Q: What surface does this nanobody cover on its target, a bacterial HEPN domain-containing protein?

The target sequence is: MGTPPNEAVKYRLQRAEEAYHDALTLAESGGWNSCVNRLYYSCFYAVSALLLKDNLSSPKHTGVRGIFNKEYVRTGIISKDHARLYNDLFERRQEADYGDFVYFEESEISPLLPQVKDLLDSITRILVQD

The starting nanobody is: QVQLQESGGGLVQAGGSLRLSCAASGTISKLYAMGWYRQAPGKEREFVAAIVFGLITVYADSVKGRFTISRDNAKNTVYLQMNSLKPEDTAVYYCAVFDILRIRSGEYAYWGQGTQVTVSS

Predicted complex (target, then binder):
């Protein structure tokens, strides 16, 4: 049968942390486009865990972003700085995956590493307060 | 079965620092967190800090910015660096392994024996 809701939330958080760890590894080796991809998915899995805790979901990345903005950002549960980070990574990931001649540099991406970590910590804090 | 051994407690002046260690023996599920709770005389046990999956950290508001939790996965050991200590931090500090979604309650946790931290003015 299906995974209990609490277990599914924990698995999504685990995937978020794994993606973040992979982003750190890619940063060490200078793979900045791939690092951006992993940072995006780290945030996506964490945001998806937050939505799932409240029985919300979408099969589309744009749907997840829409619900996240409506239910958590506009309400003040998640800061506007974290919302801008998520949206920026959403845009950069699409550019890296589908844009021609897109090459991200260390100076553009390295500053995002601690910001994503802070977002993961913030989402986890929200999830455990209930 | 998990056994937890705390160390590093003691007496320290206000403004001082201490580092607590907790060694875990046995197998811990990847879906569990490790962390610290504390209990002052006559008060309820309260959450202090947790580390989840090795990188994600959660702190109680009263210690955020002063305490830092870290984990050495190779040694199966968790550390709590406590800086800028205040008399109100005086408590028995317990290491725990617990469900990441029950951090506040500590329900179904495995507990250590505790280590006393006393902060004098």
């Amino acid at each position: 049968m299906g995974t209990p809701p609490n277990e599914a939330v924990k698995y999504r958080l685990q995937r978020a942390e794994e993606a973040y760890h992979d982003a750190l590894t890619l940063a060490e080796s200078g793979g900045w486009n791939s690092c951006v991809n992993r940072l995006y998915y780290s945030c996506f899995y964490a945001v998806s865990a937050l939505l799932l805790k409240d029985n919300l979901s979408s099969p589309k990345h744009t749907g997840v972003r829409g619900i996240f903005n409506k239910e958590y950002v506009r309400t003040g549960i998640i800061s506007k700085d974290h919302a801008r980070l998520y949206n920026d990574l959403f845009e950069r990931r699409q550019e890296a995956d589908y844009g021609d001649f897109v090459y991200f540099e260390e100076s553009e991406i390295s500053p995002l590493l601690p910001q994503v970590k802070d977002l993961l910590d913030s989402i986890t804090r929200i999830l455990v307060q209930d | 079965q998990v056994q937890l051994q705390e160390s590093g407690g003691g007496l320290v002046q206000a403004g001082g620092s201490l580092r607590l260690s907790c060694a875990a023996s046995g197998t811990i599920s990847k879906l569990y967190a490790m962390g610290w709770y504390r209990q002052a005389p006559g008060k309820e046990r309260e959450f202090v800090a947790a580390i989840v999956f090795g990188l994600i950290t959660v702190y109680a508001d009263s210690v955020k910015g002063r305490f830092t939790i870290s984990r050495d996965n190779a040694k199966n050991t968790v550390y709590l660096q406590m800086n800028s200590l205040k008399p109100e931090d005086t408590a028995v500090y317990y290491c725990a392994v617990f469900d990441i979604l029950r951090i506040r309650s500590g329900e179904y946790a495995y507990w250590g024996q505790g280590t006393q931290v006393t902060v004098s003015s």

A: It covers a helical face where the target's Leu13, Leu120 and Val128 lie among charged residues such as Lys10, Glu17, Asp121 and Arg125. The binder approaches mainly through its CDR2 and CDR3 loops, and numbering runs sequentially along each chain, without an antibody scheme. All structures and outcomes here are computed, and none is confirmed by experiment.

Q: Do Leu55→Gly and Arg104→Met together disrupt the binder's association with the target?

A: Yes, predicted association is severely disrupted. In CDR2, Leu55 lies against the target's Glu17 and His21, and its backbone hydrogen-bonds to Lys117. In CDR3, Arg104 only grazes the target's Val128. The candidate has no reliable placement, and this pair alone cannot show which edit is responsible.

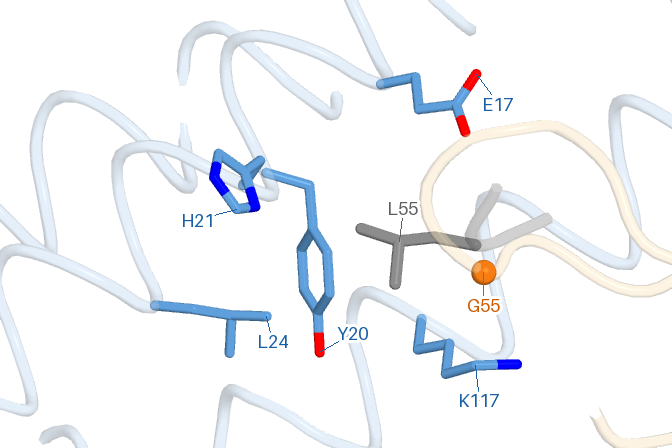
Leu55→Gly near the target's Glu17, His21 and Lys117, with the old side chain gray, the new one orange and target residues blue. Only one of the repeated predictions is pictured each time, with dashes for its possible hydrogen bonds; a bond that most other predictions lack is treated as absent in the text.

Q: Does pairing Leu31→Phe with Leu55→Gly make the binder stickier?

A: No, it is predicted to be far less sticky. Leu31, in CDR1, rests on the target's Lys10. This candidate enlarges that side chain while stripping away the one at 55, and no dependable complex emerges.

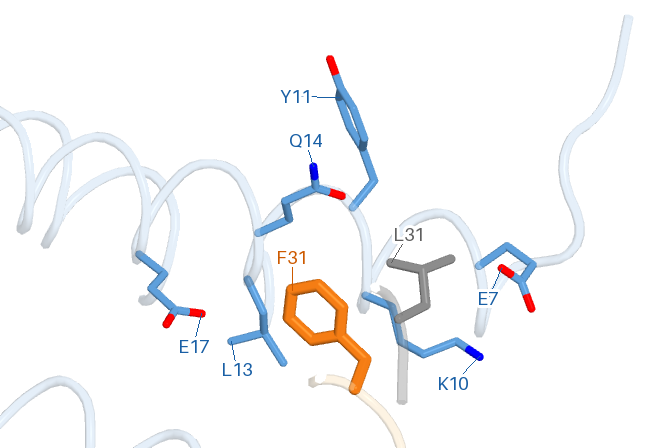
Leu31→Phe near the target's Lys10, Tyr11 and Gln14.

Q: Does Val52→Thr damage the interface?

A: Yes, binding likely suffers greatly, and the binding geometry becomes uncertain. Val52, in CDR2, has no consistent contact with the target, so contacts do not explain this. Threonine swaps a methyl group for a hydroxyl, which might unsettle the loop's own packing.

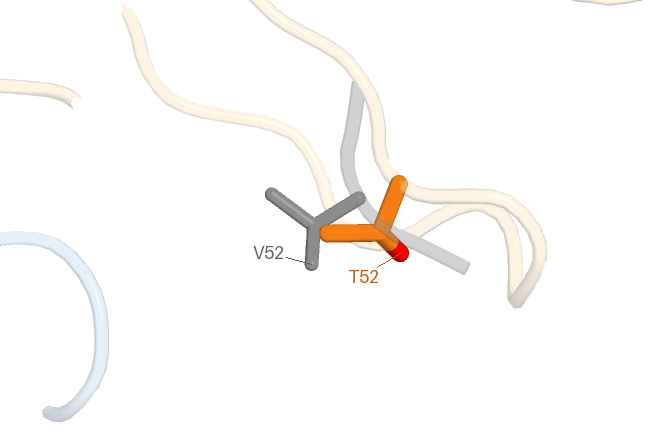
Val52→Thr, with the variant laid onto the earlier design's pose and no target residue close enough to draw.

Q: Is Leu55→Gly alone tolerated without loss of affinity?

A: No, much of the predicted affinity is lost, along with any trustworthy pose. This edit is therefore enough to cause a drop like those of the pairs containing it. Glycine can still form backbone hydrogen bonds, but it probably leaves the target's Glu17 and His21 uncovered and makes the loop too flexible.

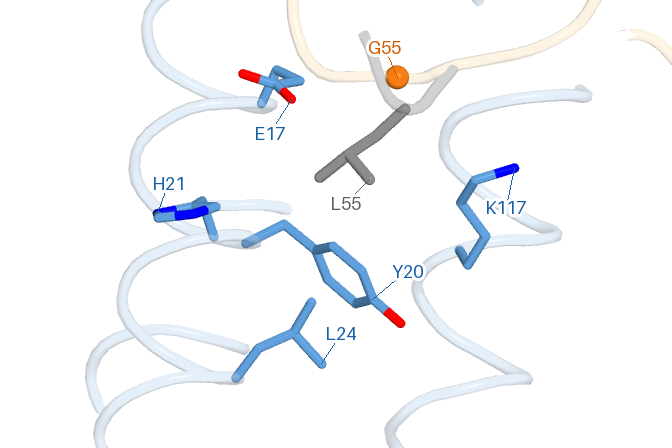
Leu55→Gly near the target's Glu17, His21 and Lys117, with the variant laid onto the earlier design's pose.

Q: How does Leu31→Phe alone fare against the best design so far?

A: It fares far worse in the prediction. Leucine's contact with the target's Lys10 gives way to a complex too uncertain to interpret. The larger ring may fit poorly among the starting design's loops.

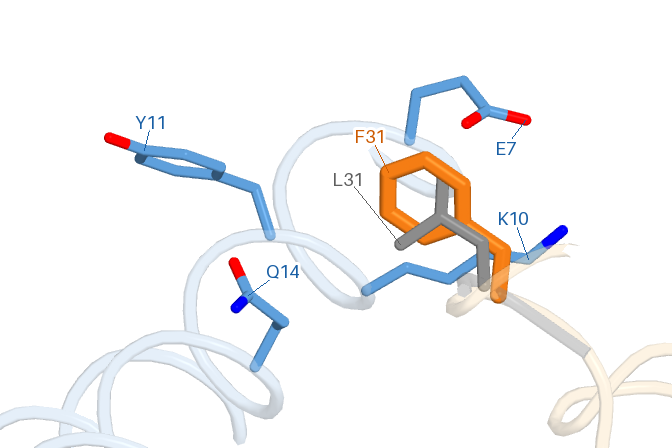
Leu31→Phe beside the target's Glu7, Lys10, Tyr11 and Gln14.

Q: Gain, loss or no change from Tyr32→Glu with Gly54→Val?

A: A predicted gain, and this becomes the best design so far. In CDR1, Tyr32 has no steady partner, whereas Glu32 lies against the target's Lys10 and forms a salt bridge with it. In CDR2, Gly54 only brushes the target's Glu17, while Val54 hydrogen-bonds to it through the backbone, as Ile56 now does too.

The binder's Leu31 loses the target's Lys10, and Ile56 loses Leu120. Charge pairing and a firmer loop plausibly outweigh those losses, though neither edit can take the credit alone.

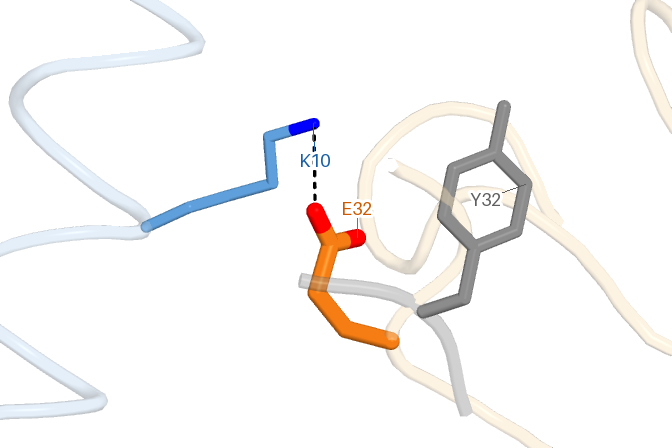
Tyr32→Glu beside the target's Lys10.

Q: Do Val52→Thr and Leu101→Trp disrupt association?

A: Yes, modelled association is badly disrupted, and the binder sits differently. Leu101, in CDR3, touches the target's Asn6, Val9, Lys10 and Leu127. Trp101 instead lies against Ala16, Glu17, Tyr20, Lys117 and Leu120 and hydrogen-bonds to Asp121. Position 52 loses its faint touch on the target's Glu17 and Thr124.

Tryptophan may be too large for the original site, but Val52→Thr is already harmful alone in the starting design.

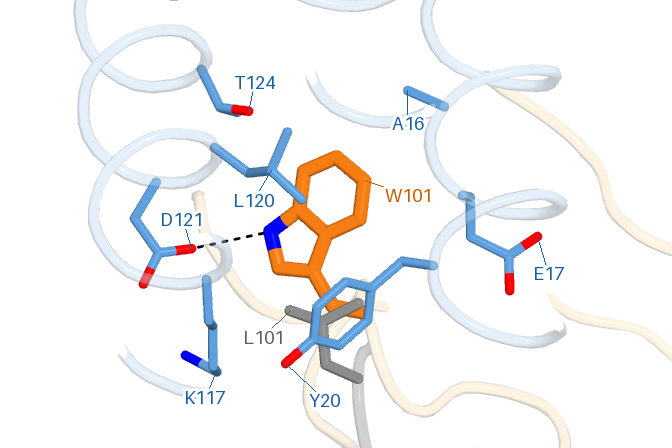
Leu101→Trp near the target's Glu17, Tyr20 and Asp121, with the old binder laid onto the new pose.

Q: Do Glu32→Tyr and Ile56→Phe make the binder stickier?

A: No, the expectation is a far less sticky binder. Restoring tyrosine removes the salt bridge to the target's Lys10. Phe56 keeps isoleucine's packing against the target's Leu13, Glu17 and Thr124 and adds Ala16 and Leu120, but loses the backbone hydrogen bond to Glu17. The binder's Tyr59 also loses its backbone bond to the target's Arg125. The extra packing apparently cannot offset the missing polar links.

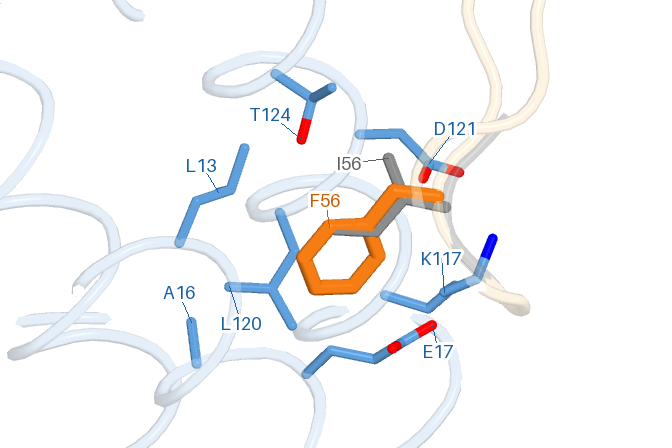
Ile56→Phe among the target's Leu13, Ala16, Glu17, Leu120 and Thr124.

Q: Does Glu32→Tyr with Val58→Asp damage the interface?

A: Yes, binding likely suffers heavily, with no credible pose. Besides giving up the partner for the target's Lys10, this candidate puts a charge where Val58, in CDR2, rests on the target's Thr124 and Arg125. Aspartate might seem to suit arginine, but shielding it from water could be costly. The two effects cannot be separated.

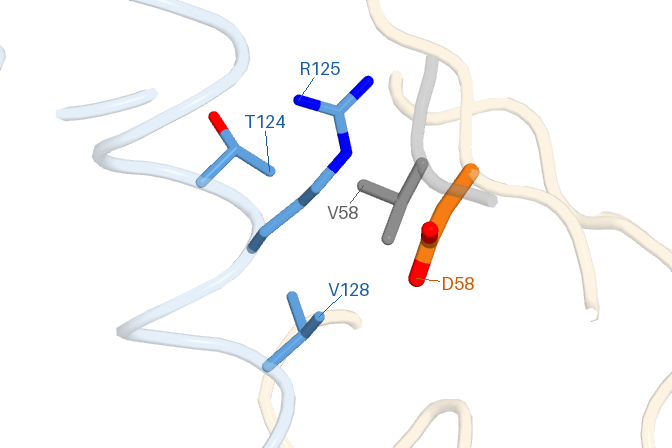
Val58→Asp near the target's Thr124, Arg125 and Val128.

Q: Are Leu31→Phe and Arg104→Met tolerated without loss of affinity?

A: Yes, predicted affinity even improves, and both edits are carried forward. Leu31 has no steady contact at this stage, while Phe31 reaches the target's Lys10, Tyr11 and Gln14. Arg104 merely skims the target's Asp130, while Met104 settles on Val128, a natural hydrophobic partner. The binder's Ile56 regains the target's Leu120, and Leu101 loses Val9.

Since Leu31→Phe alone harms the starting design, its effect seems to depend on Glu32, Val54 or Met104, or else Met104 compensates for it.

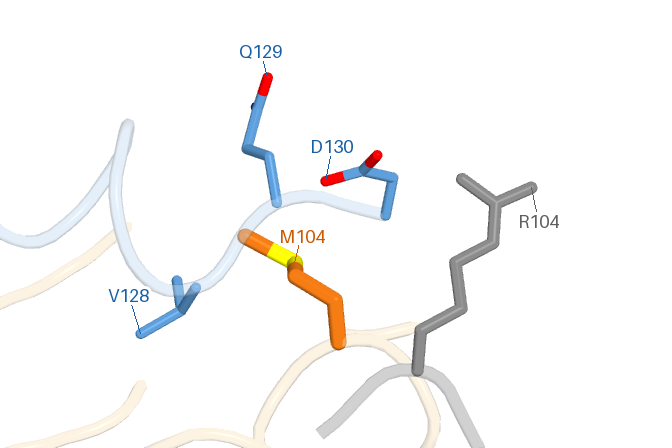
Arg104→Met near the target's Val128, Gln129 and Asp130.

Q: How does the candidate with Val58→Lys and Tyr59→Asn fare?

A: It is predicted to fare far worse, and its position on the target is unresolved. Val58 lies against the target's Thr124 and Arg125, and the backbone of Tyr59, also in CDR2, hydrogen-bonds to Arg125. Lysine could repel that arginine. However, both charges tried at 58 accompany losses, so valine's nonpolar packing may be what matters, with the partner edits clouding both cases.

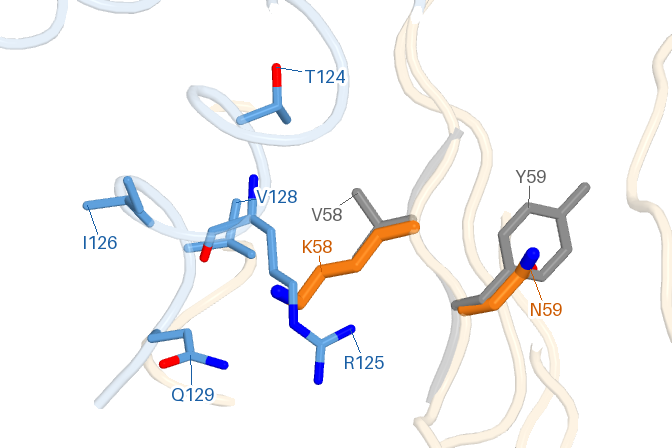
Val58→Lys and Tyr59→Asn near the target's Thr124 and Arg125, with the variant laid onto the earlier design's pose.

Q: Gain, loss or no change from Ile100→Leu?

A: A computed gain, making this the best design so far. In CDR3, Ile100 touches only the target's Lys10, while Leu100 also reaches Leu13 and Val128. The binder's Ile103 gives up its own contact with that valine. Leucine is the same size as isoleucine but branches farther from the backbone, which seems to fit this hydrophobic patch better.

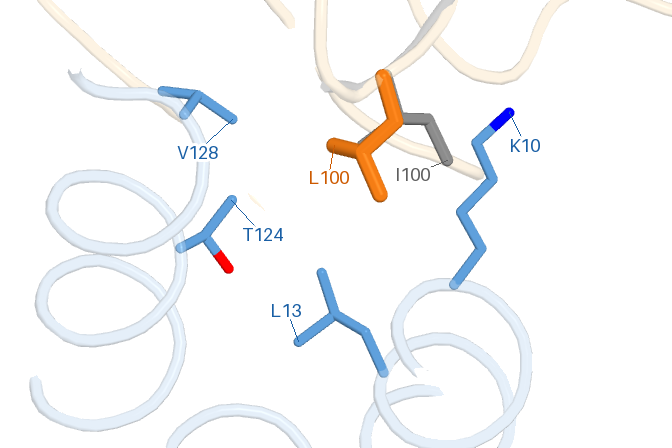
Ile100→Leu among the target's Lys10, Leu13, Thr124 and Val128.

Q: Does Glu32→Asp disrupt association?

A: Yes, predicted association weakens. Aspartate keeps both the packing and the salt bridge with the target's Lys10, so contacts at this position do not explain the loss. Elsewhere, the binder's Ile56 loses the target's Leu120, and Ile103 regains Val128. The shorter acid may shift the binder as it reaches for the lysine.

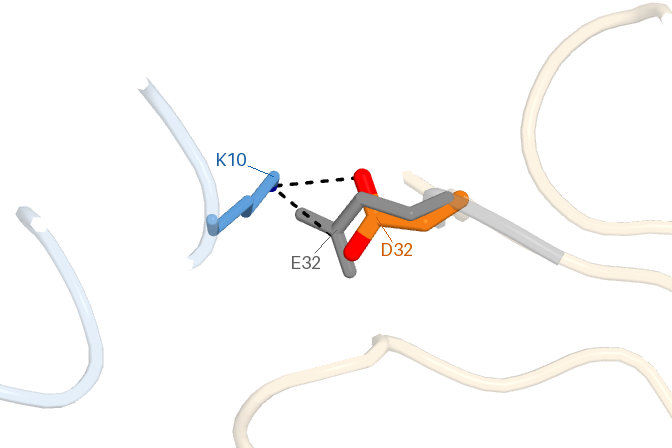
Glu32→Asp beside the target's Lys10.

Q: Do Phe53→Thr and Leu101→Lys make the binder stickier?

A: No, it is modelled as much less sticky, without a convincing pose. Phe53, in CDR2, covers the target's Leu13, Gln14 and Glu17, and Leu101 rests on Asn6 and Lys10. Threonine offers far less surface, and lysine brings a like charge toward Lys10. Either could be responsible.

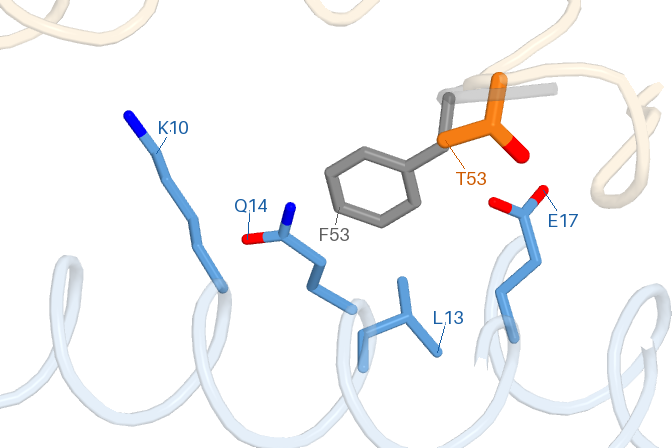
Phe53→Thr near the target's Leu13, Gln14 and Glu17, with the variant laid onto the earlier design's pose.

Q: Do Phe53→Arg and Leu100→Asn damage the interface?

A: Yes, binding likely suffers severely, and no stable placement is found. Both original side chains touch the target's Leu13. Arginine could in principle pair with the target's Glu17, but making both positions polar probably deprives that leucine of its hydrophobic cover.

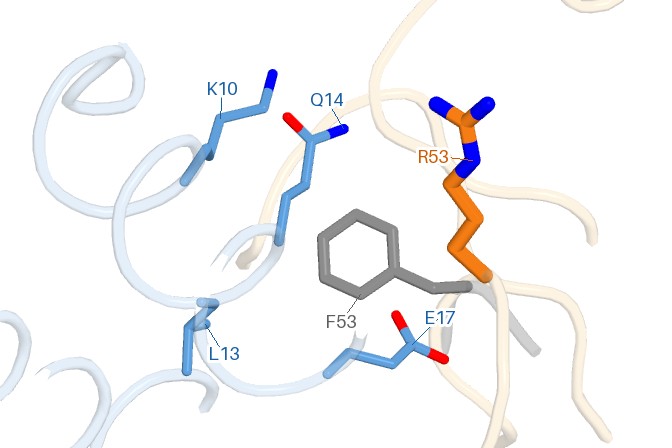
Phe53→Arg near the target's Leu13, Gln14 and Glu17.

Q: Are Leu55→Gly and Leu100→Ile tolerated without loss of affinity?

A: No, expected affinity falls sharply, and the pose becomes unreliable. Leu55 by now lies against the target's Glu17, Tyr20 and His21, with backbone hydrogen bonds to Glu17 and Lys117. Glycine removes that side chain, while isoleucine at 100 undoes the edit that reaches the target's Leu13 and Val128. Each change is also unfavorable in an earlier single comparison.

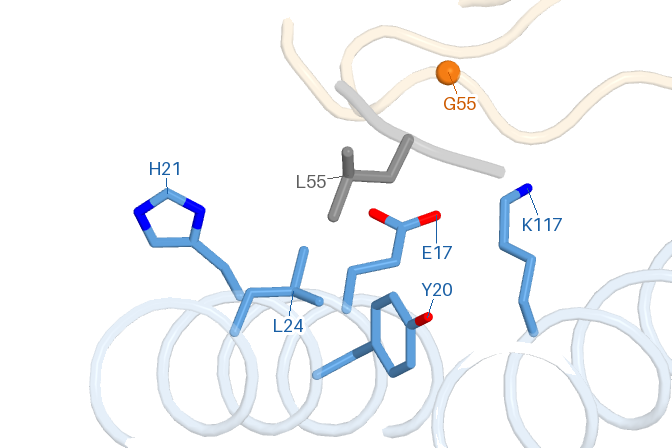
Leu55→Gly near the target's Glu17, Tyr20, His21 and Lys117.

Q: How does the candidate with Ile56→Leu and Tyr59→Met fare?

A: It fares about equally in the prediction, so neither edit is kept. Leu56 still touches the target's Leu13, Glu17 and Leu120, but loses Thr124 and the backbone bond to Glu17. Position 59 only grazes the target's Arg125, with either side chain.

The binder's Thr57 loses its hydrogen bond to the target's Lys117, while Val52 picks up Thr124, and Val58 and Ile103 pick up Val128. These exchanges may cancel out.

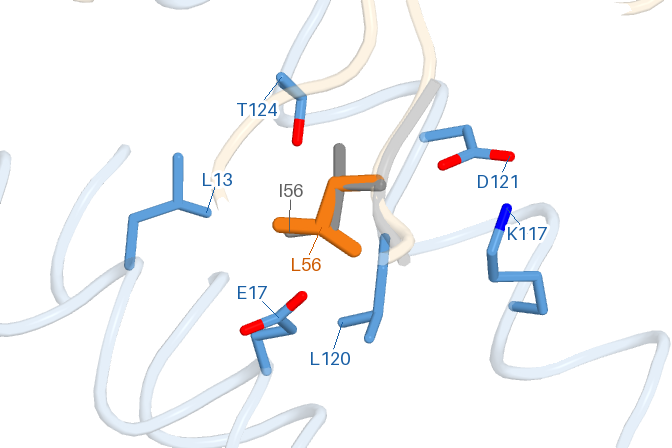
Ile56→Leu among the target's Leu13, Glu17, Leu120 and Thr124.

Q: Gain, loss or no change from Thr57→Lys?

A: A large predicted loss. In CDR2, the side chain of Thr57 hydrogen-bonds to the target's Lys117 and Asp121, and its backbone also bonds to Asp121. Lysine keeps only the backbone bond, and a regained contact between the binder's Ile103 and the target's Val128 does not compensate. Lysine is probably too long to replace the hydroxyl, and Lys117 may repel it.

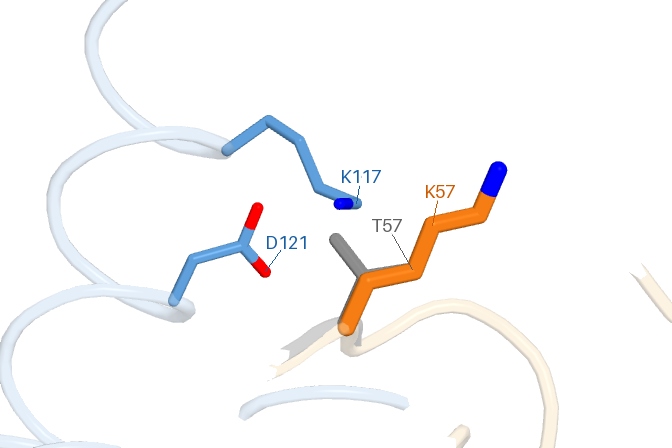
Thr57→Lys beside the target's Lys117 and Asp121.

Q: Which design is best overall?

A: The one carrying Leu31→Phe, Tyr32→Glu, Gly54→Val, Ile100→Leu and Arg104→Met. It is predicted to bind far better than the starting design, with a confidently modelled interface.

Its sequence is: QVQLQESGGGLVQAGGSLRLSCAASGTISKFEAMGWYRQAPGKEREFVAAIVFVLITVYADSVKGRFTISRDNAKNTVYLQMNSLKPEDTAVYYCAVFDLLRIMSGEYAYWGQGTQVTVSS

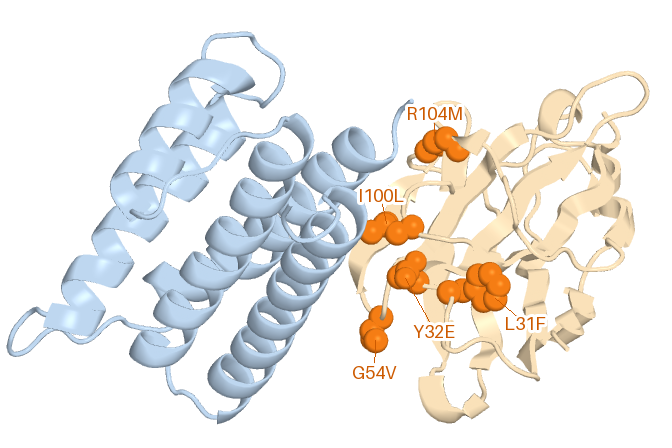
The whole final complex, with the target pale blue, the binder pale orange and side chains that differ from the start as orange spheres.

Q: What does this target want from a binder?

A: The predictions favor a CDR2 that combines nonpolar packing with precise hydrogen bonds. Phe53, Leu55, a branched aliphatic residue at 56 and Val58 cover the helical face. The backbone from 54 to 56 engages the target's Glu17, and the small hydroxyl of Thr57 serves its Lys117 and Asp121.

They also favor acids facing the target's positive charges: Glu32 and Asp99 at Lys10, and the framework's Asp61 at Arg125. Glutamate does better than aspartate at 32. In CDR3, Leu100, Leu101 and Met104 supply hydrophobic contact, with Leu100 spanning the target's Leu13 and Val128.

The clearest edits to avoid are glycine at 55, threonine at 52 and lysine at 57. Polar or charged replacements at 53, 58, 100 and 101, and large rings at 56 and 101, also look unfavorable, though that evidence comes only from paired edits. Phenylalanine at 31 is favored only in the company of other changes.